Side-chain recognition between a minibinder and EutQ

The target was the ethanolamine utilization protein EutQ.

Target sequence: MTGVTVTKPSYSAAEDRDFGPAKIEHRTAGTALSKLGTYFMVFQEDFYSDPWQLQYEESIFVIKGQLRIREGDKVTVGDPGDLVVLPKGVIVEYGGDIGTEVVLSITPVNWRDEI

Starting binder sequence: QSKEEEKKQLRELLRLMLRRRKEAKRKGRKSYNEYDYLEFVAKRAVRSQDPEIMRLAEEVLKNL

Backbone model:
Amino acid sequence: MTGVTVTKPSYSAAEDRDFGPAKIEHRTAGTALSKLGTYFMVFQEDFYSDPWQLQYEESIFVIKGQLRIREGDKVTVGDPGDLVVLPKGVIVEYGGDIGTEVVLSITPVNWRDEI
Amino acid sequence: QSKEEEKKQLRELLRLMLRRRKEAKRKGRKSYNEYDYLEFVAKRAVRSQDPEIMRLAEEVLKNL
Repeated sequence: MTGVTVTKPSYSAAEDRDFGPAKIEHRTAGTALSKLGTYFMVFQEDFYSDPWQLQYEESIFVIKGQLRIREGDKVTVGDPGDLVVLPKGVIVEYGGDIGTEVVLSITPVNWRDEI
Repeated sequence: QSKEEEKKQLRELLRLMLRRRKEAKRKGRKSYNEYDYLEFVAKRAVRSQDPEIMRLAEEVLKNL
């Protein structure tokens, strides 16, 4: 791998997948990063994802729209420009207005190898 | 964290998952996290060797 690189938005279905109400793209897949994973999400429906217990640490920057993170009965709101941080081990559901766009990063990106 | 605390957390997660899936099904909504749910739930349930956790996981999987 070379040094500094740029990744472009993908339109490949093999790289995009559904994540609850959103489409998610792993924007650092195939790069030299081994610990940090960065994803873009676009919310396409107005319901919450199924509950998920984070196996990693996560930060989410809200590009546009409104992100909503539900933790039990508590909802944390992220507006454009906000950074929402999720510690490992929290149990959350992801939601947002249709059209909401976020960029998120997690570490470790290879968390599946460790569960 | 002890194995007993991990089991407690997993039971709490599975109960919440089941509650949310039943609510979603009443509203006609499909689950969209199938791959991660199936792999995570199945692996953790088997590793736990806890009958209650395995029963809860089975119920969650039925309600996807």

All structures and binding outcomes described here were predicted by computation rather than measured.

Candidate 1. The binder substitutions Arg20Asn and Glu34Ser were together predicted to enhance affinity. Arg20, in the first helix, had formed a salt bridge with target Glu93 but lay close to the like-charged target Arg70. Asn20 kept the contact with target Pro51 and hydrogen-bonded to the target's Glu93 and Ser49 backbone, plausibly satisfying this polar site with less repulsion. Ser34, in the loop, only grazed target Asp50. This candidate became the running best.

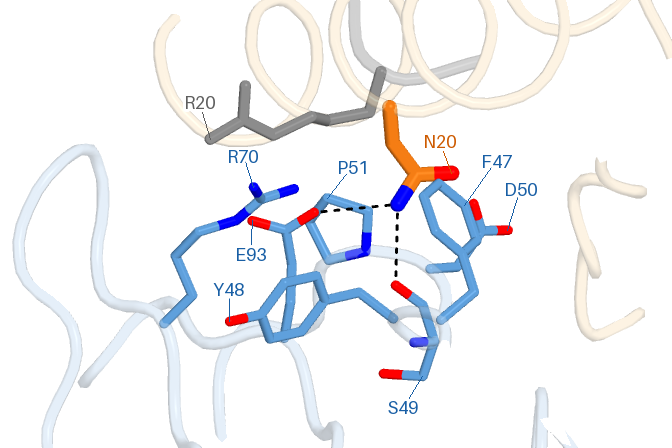
Arg20Asn, with the old side chain in gray, the new one in orange and target residues, including Ser49, Pro51, Arg70 and Glu93, in blue. Only one of the repeated predictions is pictured each time, with dashes for its possible hydrogen bonds; a bond that most other predictions lack is treated as absent in the text.

Candidate 2. The sequence containing Tyr37Thr and Leu64Gln was predicted to bind more loosely than the running best. Tyr37, in the second helix, had rested against target Phe19, Asp50 and Trp52, whereas threonine reached only Trp52. Binder Asn20 also lost its contacts with target Ser49 and Pro51. Terminal position 64 made no lasting contact in either form, leaving position 37 the likelier cause. Neither substitution was kept.

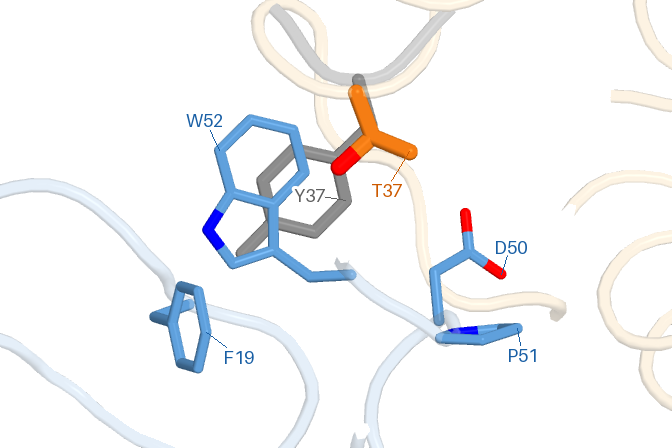
Tyr37Thr beside target Phe19, Asp50, Pro51 and Trp52.

Candidate 3. For Gln9Asn with Leu16Met, both in the first helix, the model indicated severely impaired binding. The shorter amide at position 9 still touched target Gln53 but no longer hydrogen-bonded to it, while Met16 reached target Ile91 as well as Pro51. The binder shifted on the target, and its Leu13 parted from Ile91, suggesting that the pair disturbed the seating of the helix. Both were discarded.

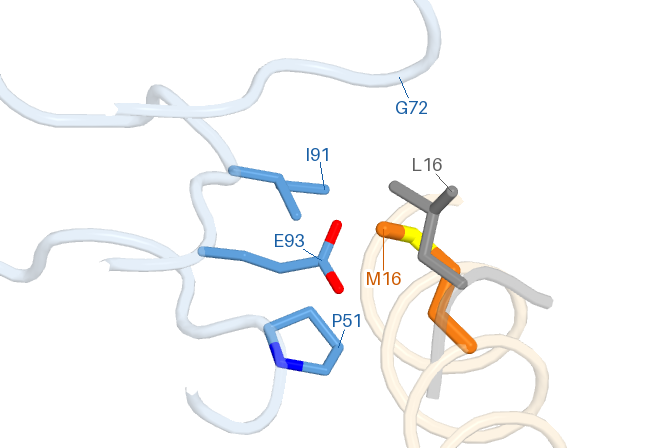
Leu16Met near target Pro51, Gly72, Ile91 and Glu93.

Candidate 4. The Leu13Lys and Ser31Gly variant had greatly reduced predicted affinity and was set aside. The binder could not be placed reliably, so its new contacts were unknown. Leu13 had occupied a nonpolar patch formed by target Pro51, Trp52 and Ile91, where burying a charge would probably be costly. Ser31 had made no persistent contact, although glycine there might have loosened the loop.

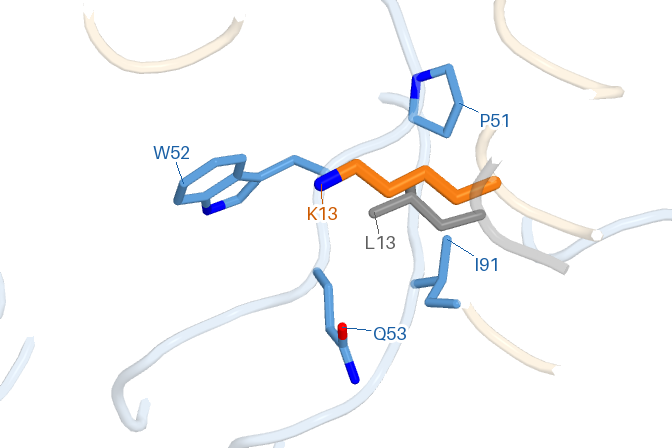
Leu13Lys with target Pro51, Trp52, Gln53 and Ile91.

Candidate 5. With Glu23Asp and Tyr37Phe, the binder was predicted to hold the target far more loosely. Glu23, in the first helix, had lain against target Phe47 and formed a salt bridge with target Arg70; aspartate, one methylene shorter, did neither here. Phe37 retained target Phe19 and Trp52 but lost Asp50, and binder Arg19 lost its salt bridges to target Asp73 and Glu93. Either substitution could have contributed, and the running best was unchanged.

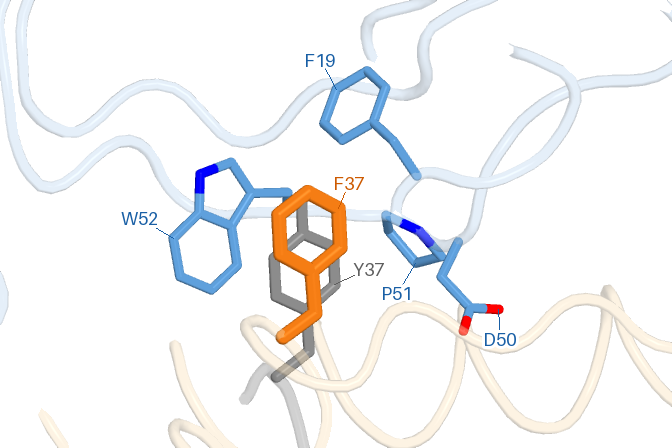
Tyr37Phe alongside target Phe19, Asp50, Pro51 and Trp52.

Candidate 6. Modelling of Glu12Ile with Tyr37Ala gave improved binding. Position 12 stayed against target Ile91, now with a hydrophobic side chain that presumably suited this neighbour better. Ala37 kept only target Trp52 among the tyrosine's partners. Elsewhere, binder Asp36 gained contact with target Trp111, while binder Gln9 lost its hydrogen bond to target Gln53. The tyrosine ring was evidently dispensable here, though the gain could not be assigned to either substitution alone. Both entered the running best.

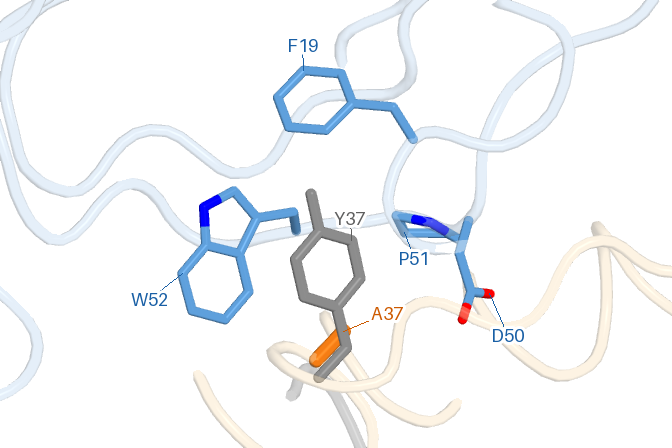
Tyr37Ala with target Phe19, Asp50, Pro51 and Trp52.

Candidate 7. Leu16Ala combined with Asn33Pro was computed to be an affinity-enhancing change. Ala16 remained on target Pro51 but gave up Gly72, and Pro33 only brushed target Asp50. The new contacts arose at neighbouring binder Tyr32, which extended onto target Tyr48 and Ser49. Proline may have restrained the loop in a favorable shape, or the smaller residue at 16 may have let the binder settle differently. The pair was carried forward in the new running best.

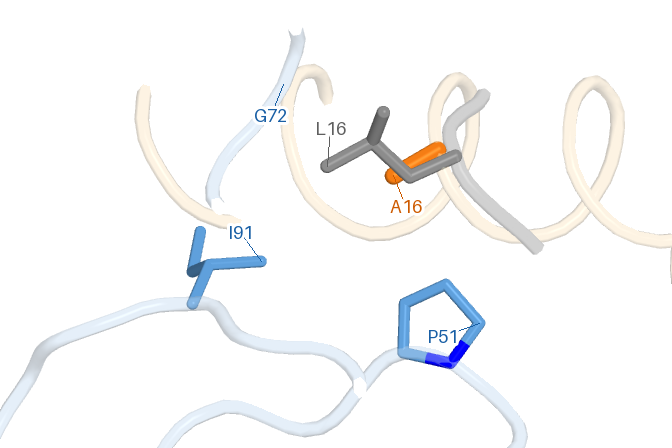
Leu16Ala beside target Pro51, Gly72 and Ile91.

Candidate 8. The sequence containing Tyr32Val and Ala37Ile bound more loosely in the prediction. Tyr32 had spread across the target loops bearing Gly20, Pro21, Glu45 and Phe47 to Ser49, whereas valine merely skimmed target Asp50. Ile37 found no partner beyond target Trp52 despite its added bulk. Binder Glu23 and Ala24 also came away from target Phe47, so poorer coverage of that ring may have mattered. The candidate was dropped.

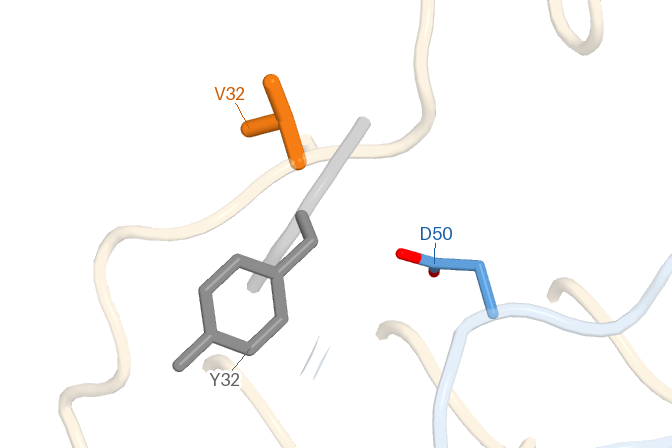
Tyr32Val near target Asp50, with the old binder superimposed on the new pose.

Candidate 9. For Glu23Gln with Ala37Leu, the computed result was greatly impaired binding. Glutamine has the length of glutamate without the charge, and it held neither target Arg70 nor Phe47. Leu37 touched target Asp50 in addition to Trp52, but binder Asn20 lost its hold on target Ser49 and Pro51. The missing salt bridge may have helped to position this stretch of helix. Neither substitution was retained.

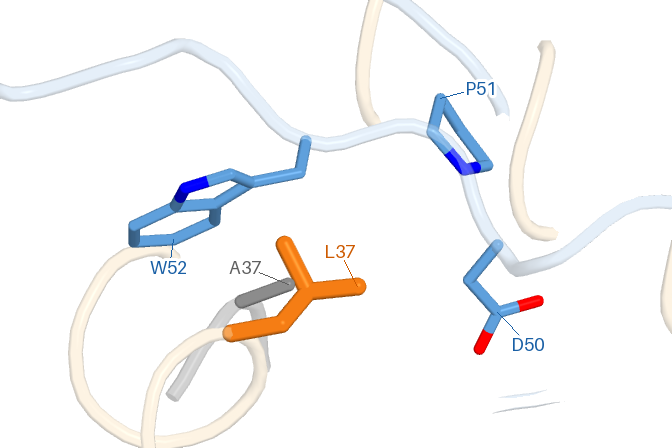
Ala37Leu next to target Asp50, Pro51 and Trp52.

Candidate 10. The Glu23Gln and Tyr32Arg variant was predicted to reduce affinity sharply. Arg32 formed salt bridges with target Asp18 and Glu45 and touched Phe47, but gave up much of the surface that tyrosine had covered. Gln23 again disengaged, and binder Asn20 and Ala24 lost contacts as in the preceding candidate. The new ion pairs apparently could not offset these losses, and the running best stood.

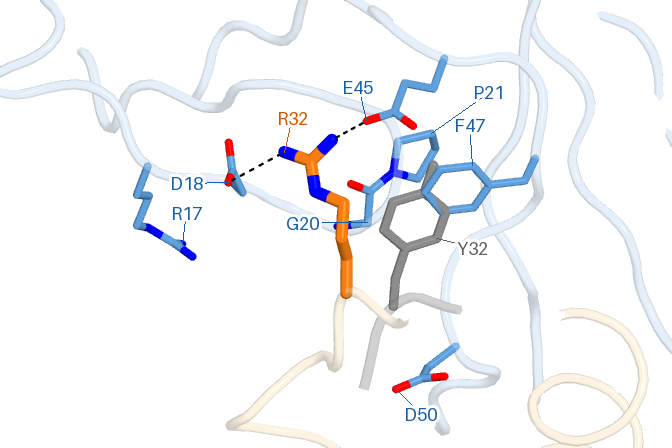
Tyr32Arg among target residues including Asp18, Gly20, Pro21, Glu45 and Phe47.

Candidate 11. A binder carrying Gln9Met and Leu13Ile was modelled as binding much more loosely and was not kept. Met9 settled against target Ile91, but Ile13 lay against target Gln53 and Ile91, leaving the Pro51 and Trp52 that leucine had reached. Binder Lys30 and Tyr32, in the loop, also lost contacts. Since isoleucine branches closer to the backbone, the result suggested that shape mattered at position 13 as well as hydrophobicity.

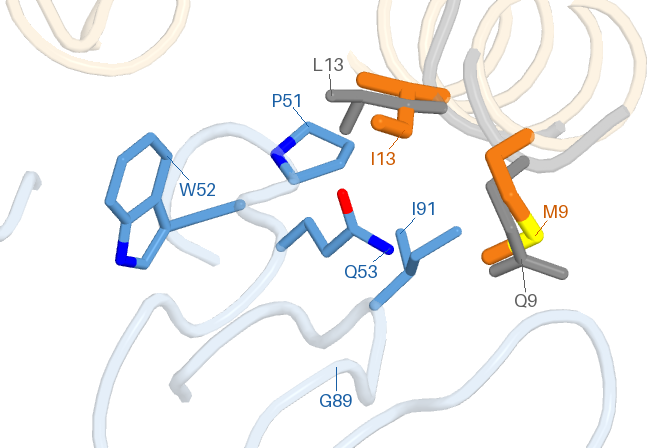
Leu13Ile and Gln9Met with target Pro51, Trp52, Gln53, Gly89 and Ile91.

Candidate 12. Model output for Glu23Asp with Arg44Met showed strongly impaired binding. Asp23 engaged neither target Phe47 nor Arg70, and binder Asn20 exchanged its hydrogen bonds to target Ser49 and Glu93 for one to Asp50. Arg44, in the second helix, had scarcely reached target Ile115, and methionine made no stable contact, so the shortened acid seemed the more probable cause. The pair was discarded.

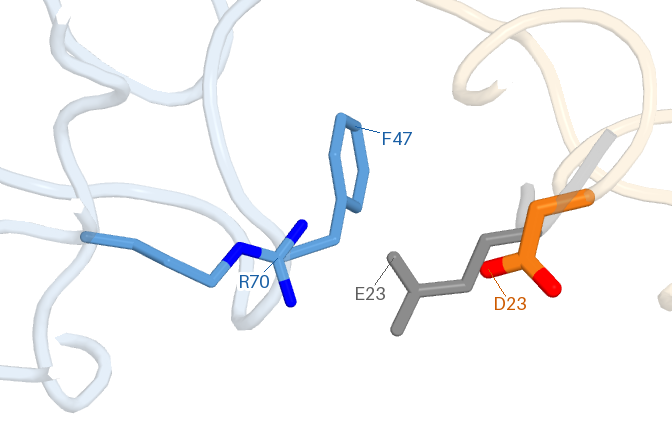
Glu23Asp with target Phe47 and Arg70.

Candidate 13. Leu13Tyr together with Glu23Asn lowered computed affinity by a large margin. Tyr13 preserved the leucine's nonpolar contacts and added hydrogen bonds to the target backbone at Pro51 and Gln53, although binder Ile12 lost target Ile91. Asn23 held neither target Phe47 nor Arg70, and binder Asn20 lost its bond to target Glu93. These losses left it unclear whether tyrosine alone would be tolerated. The running best was retained.

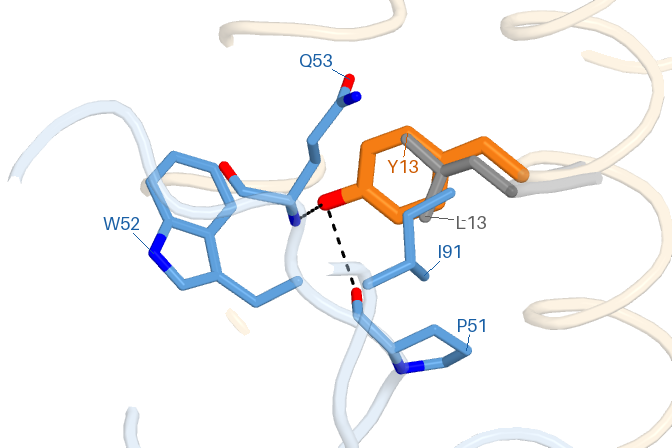
Leu13Tyr beside target Pro51, Trp52, Gln53 and Ile91.

Candidate 14. The sequence containing Glu23Asp and Tyr32Val was predicted to bind about as tightly as the running best, which it did not replace. This time Asp23 kept the salt bridge to target Arg70, Val32 touched target Phe47, and binder Arg19 gained a salt bridge to target Glu93. These may have compensated for the loss of most of the tyrosine's footprint and of the salt bridges from binder Arg29 and Lys30, but the contacts did not fully explain the result.

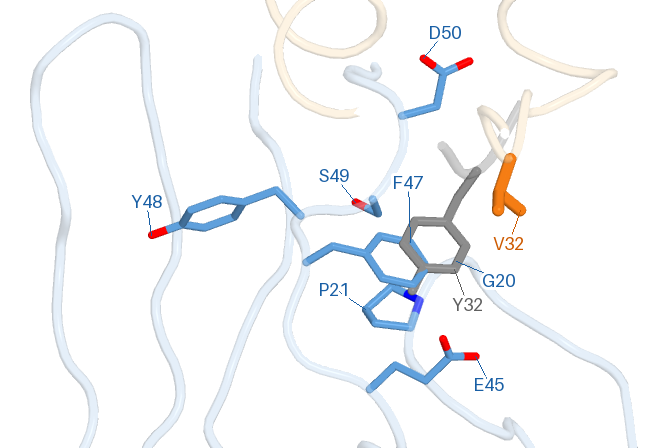
Tyr32Val among target residues including Gly20, Pro21, Glu45, Phe47, Tyr48 and Ser49.

Candidate 15. For Leu13Glu with Asp36Glu, the prediction was severely impaired binding. Glu13 kept target Ile91 but left Pro51 and Trp52, consistent with a charge being ill suited to that nonpolar patch. In the second helix, Glu36 preserved the salt bridge to target Arg112 but lost the aspartate's contact with target Trp111. Neither substitution went forward.

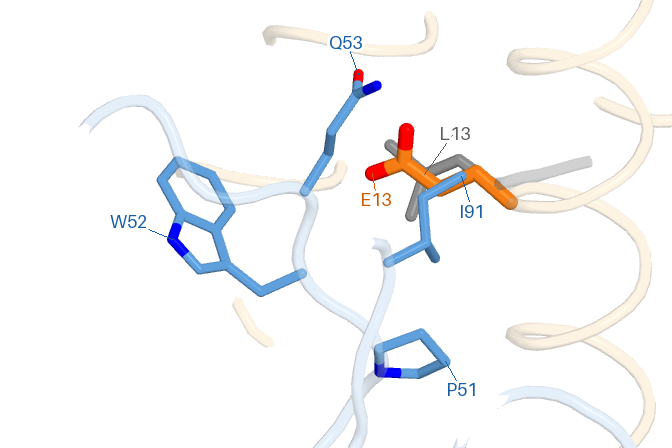
Leu13Glu near target Pro51, Trp52, Gln53 and Ile91.

Candidate 16. Asn20Arg and Pro33Asn, which restored two starting residues, were predicted to be strongly affinity-reducing. Arg20 regained its salt bridge with target Glu93 but again brought positive charge beside target Arg70, and binder Glu23 lost both Arg70 and Phe47. Position 33 only grazed target Asp50 in either form. The long arginine may have crowded out Glu23, although a more flexible loop could also have contributed. The reversions were not kept.

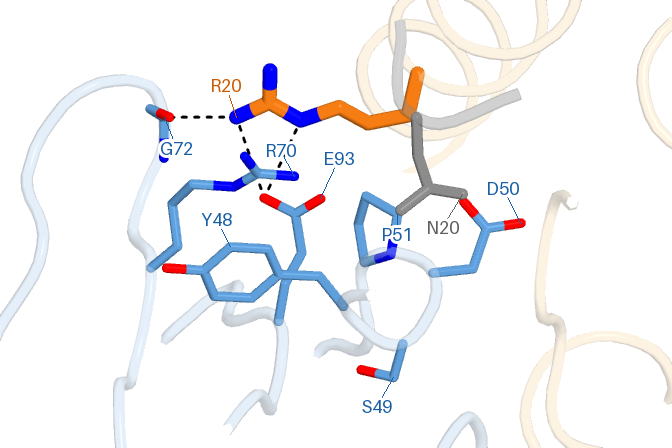
Asn20Arg with target residues including Ser49, Pro51, Arg70, Gly72 and Glu93.

Candidate 17. With Phe40Val and Arg44Lys, both in the second helix, the binder was expected to bind far more loosely. Phe40 had spanned target Trp52 and Gln55, whereas valine reached only Trp52. Lys44 stayed at the margin of the interface, as arginine had, and binder Lys30 and Tyr32 lost contacts in the loop. Removal of the broad aromatic surface was the likelier cause, and the candidate was set aside.

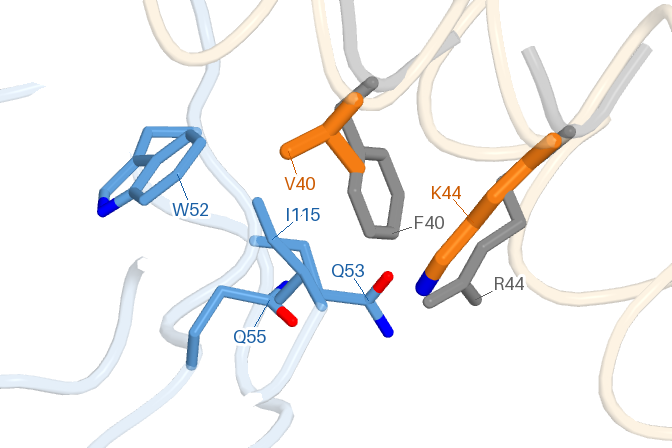
Phe40Val and Arg44Lys with target Trp52, Gln53, Gln55 and Ile115.

Candidate 18. Modelling of Met17Val with Asp36Asn indicated greatly impaired binding. Val17, in the first helix, still met target Pro51. Asn36 lost both the salt bridge to target Arg112 and the contact with target Trp111. Because asparagine is nearly the size of aspartate, this pointed to a need for negative charge, though the smaller residue at 17 may have shared responsibility. The running best was unchanged.

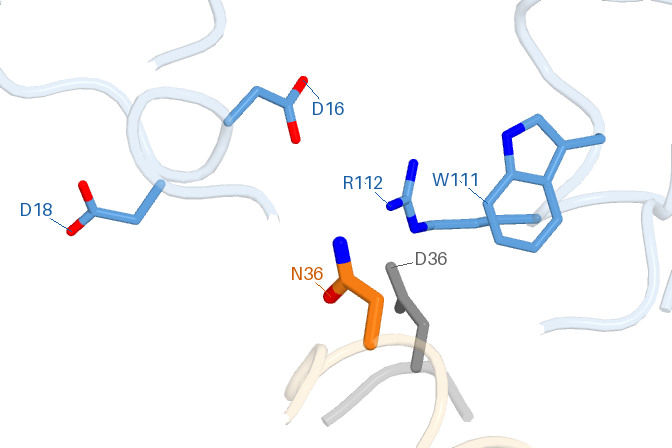
Asp36Asn near target Asp16, Asp18, Trp111 and Arg112.

Candidate 19. The Glu23Asp and Arg29Asp variant showed a large fall in predicted affinity and was discarded. Arg29, in the loop, had paired with target Asp46 and lain against target Phe47. Aspartate lost the salt bridge and hardly reached the ring, and its charge was probably unwelcome beside this acidic target loop. Asp23 lost target Arg70 and Phe47, and binder Ala24 also left Phe47.

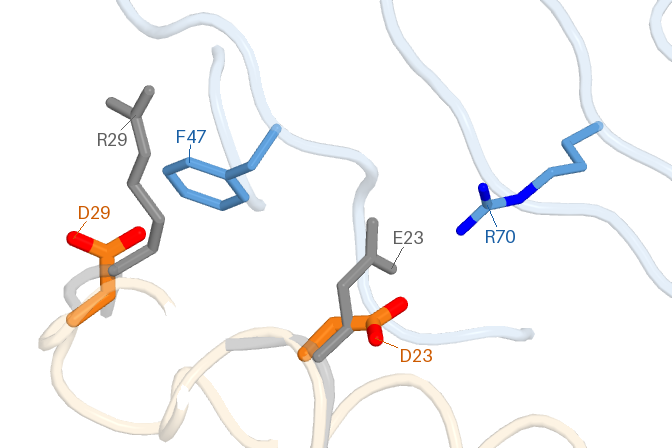
Arg29Asp and Glu23Asp with target Phe47 and Arg70, the old binder superimposed on the new pose.

The best design overall was candidate 7, which carried Glu12Ile, Leu16Ala, Arg20Asn, Asn33Pro, Glu34Ser and Tyr37Ala. Its predicted binding was far better than that of the starting design, and its interface was modelled with confidence.

Final binder sequence: QSKEEEKKQLRILLRAMLRNRKEAKRKGRKSYPSYDALEFVAKRAVRSQDPEIMRLAEEVLKNL

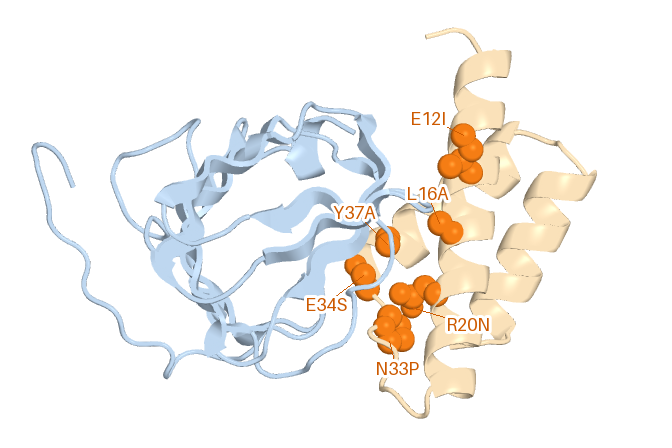
The whole final complex, with the target in pale blue, the binder in pale orange and the side chains that differ from the start as orange spheres.

Because substitutions came in pairs, the preferences of single positions remained inferences. Along the binder's first helix, the predictions favored a nonpolar face of Ile12, Leu13, Ala16 and Met17 over target Pro51, Trp52 and Ile91. Beyond it they favored a compact, neutral hydrogen-bonding residue at 20, facing target Ser49 and Glu93, and an acid at 23 paired with target Arg70, which glutamate reached more dependably than aspartate.

Near the target's acidic loop, the favored design placed binder Arg21, Arg29 and Lys30 against target Asp50, Asp46 and Glu45, respectively, and surrounded target Phe47 with binder Glu23, Ala24, Arg29 and Tyr32. Pro33 and Ser34 followed in the binder's loop. In its second helix, the predictions favored aspartate at 36 for target Trp111 and Arg112, with a small Ala37 and an aromatic Phe40 against target Trp52.

The predictions disfavored binders with charge or β-branching at 13, arginine at 20, neutral amides at 23 or 36, an acid at 29, larger aliphatic residues at 37, or valine at 40. Valine at 32 and aspartate at 23 were tolerated only in combination, when contacts with target Phe47 and Arg70 both survived.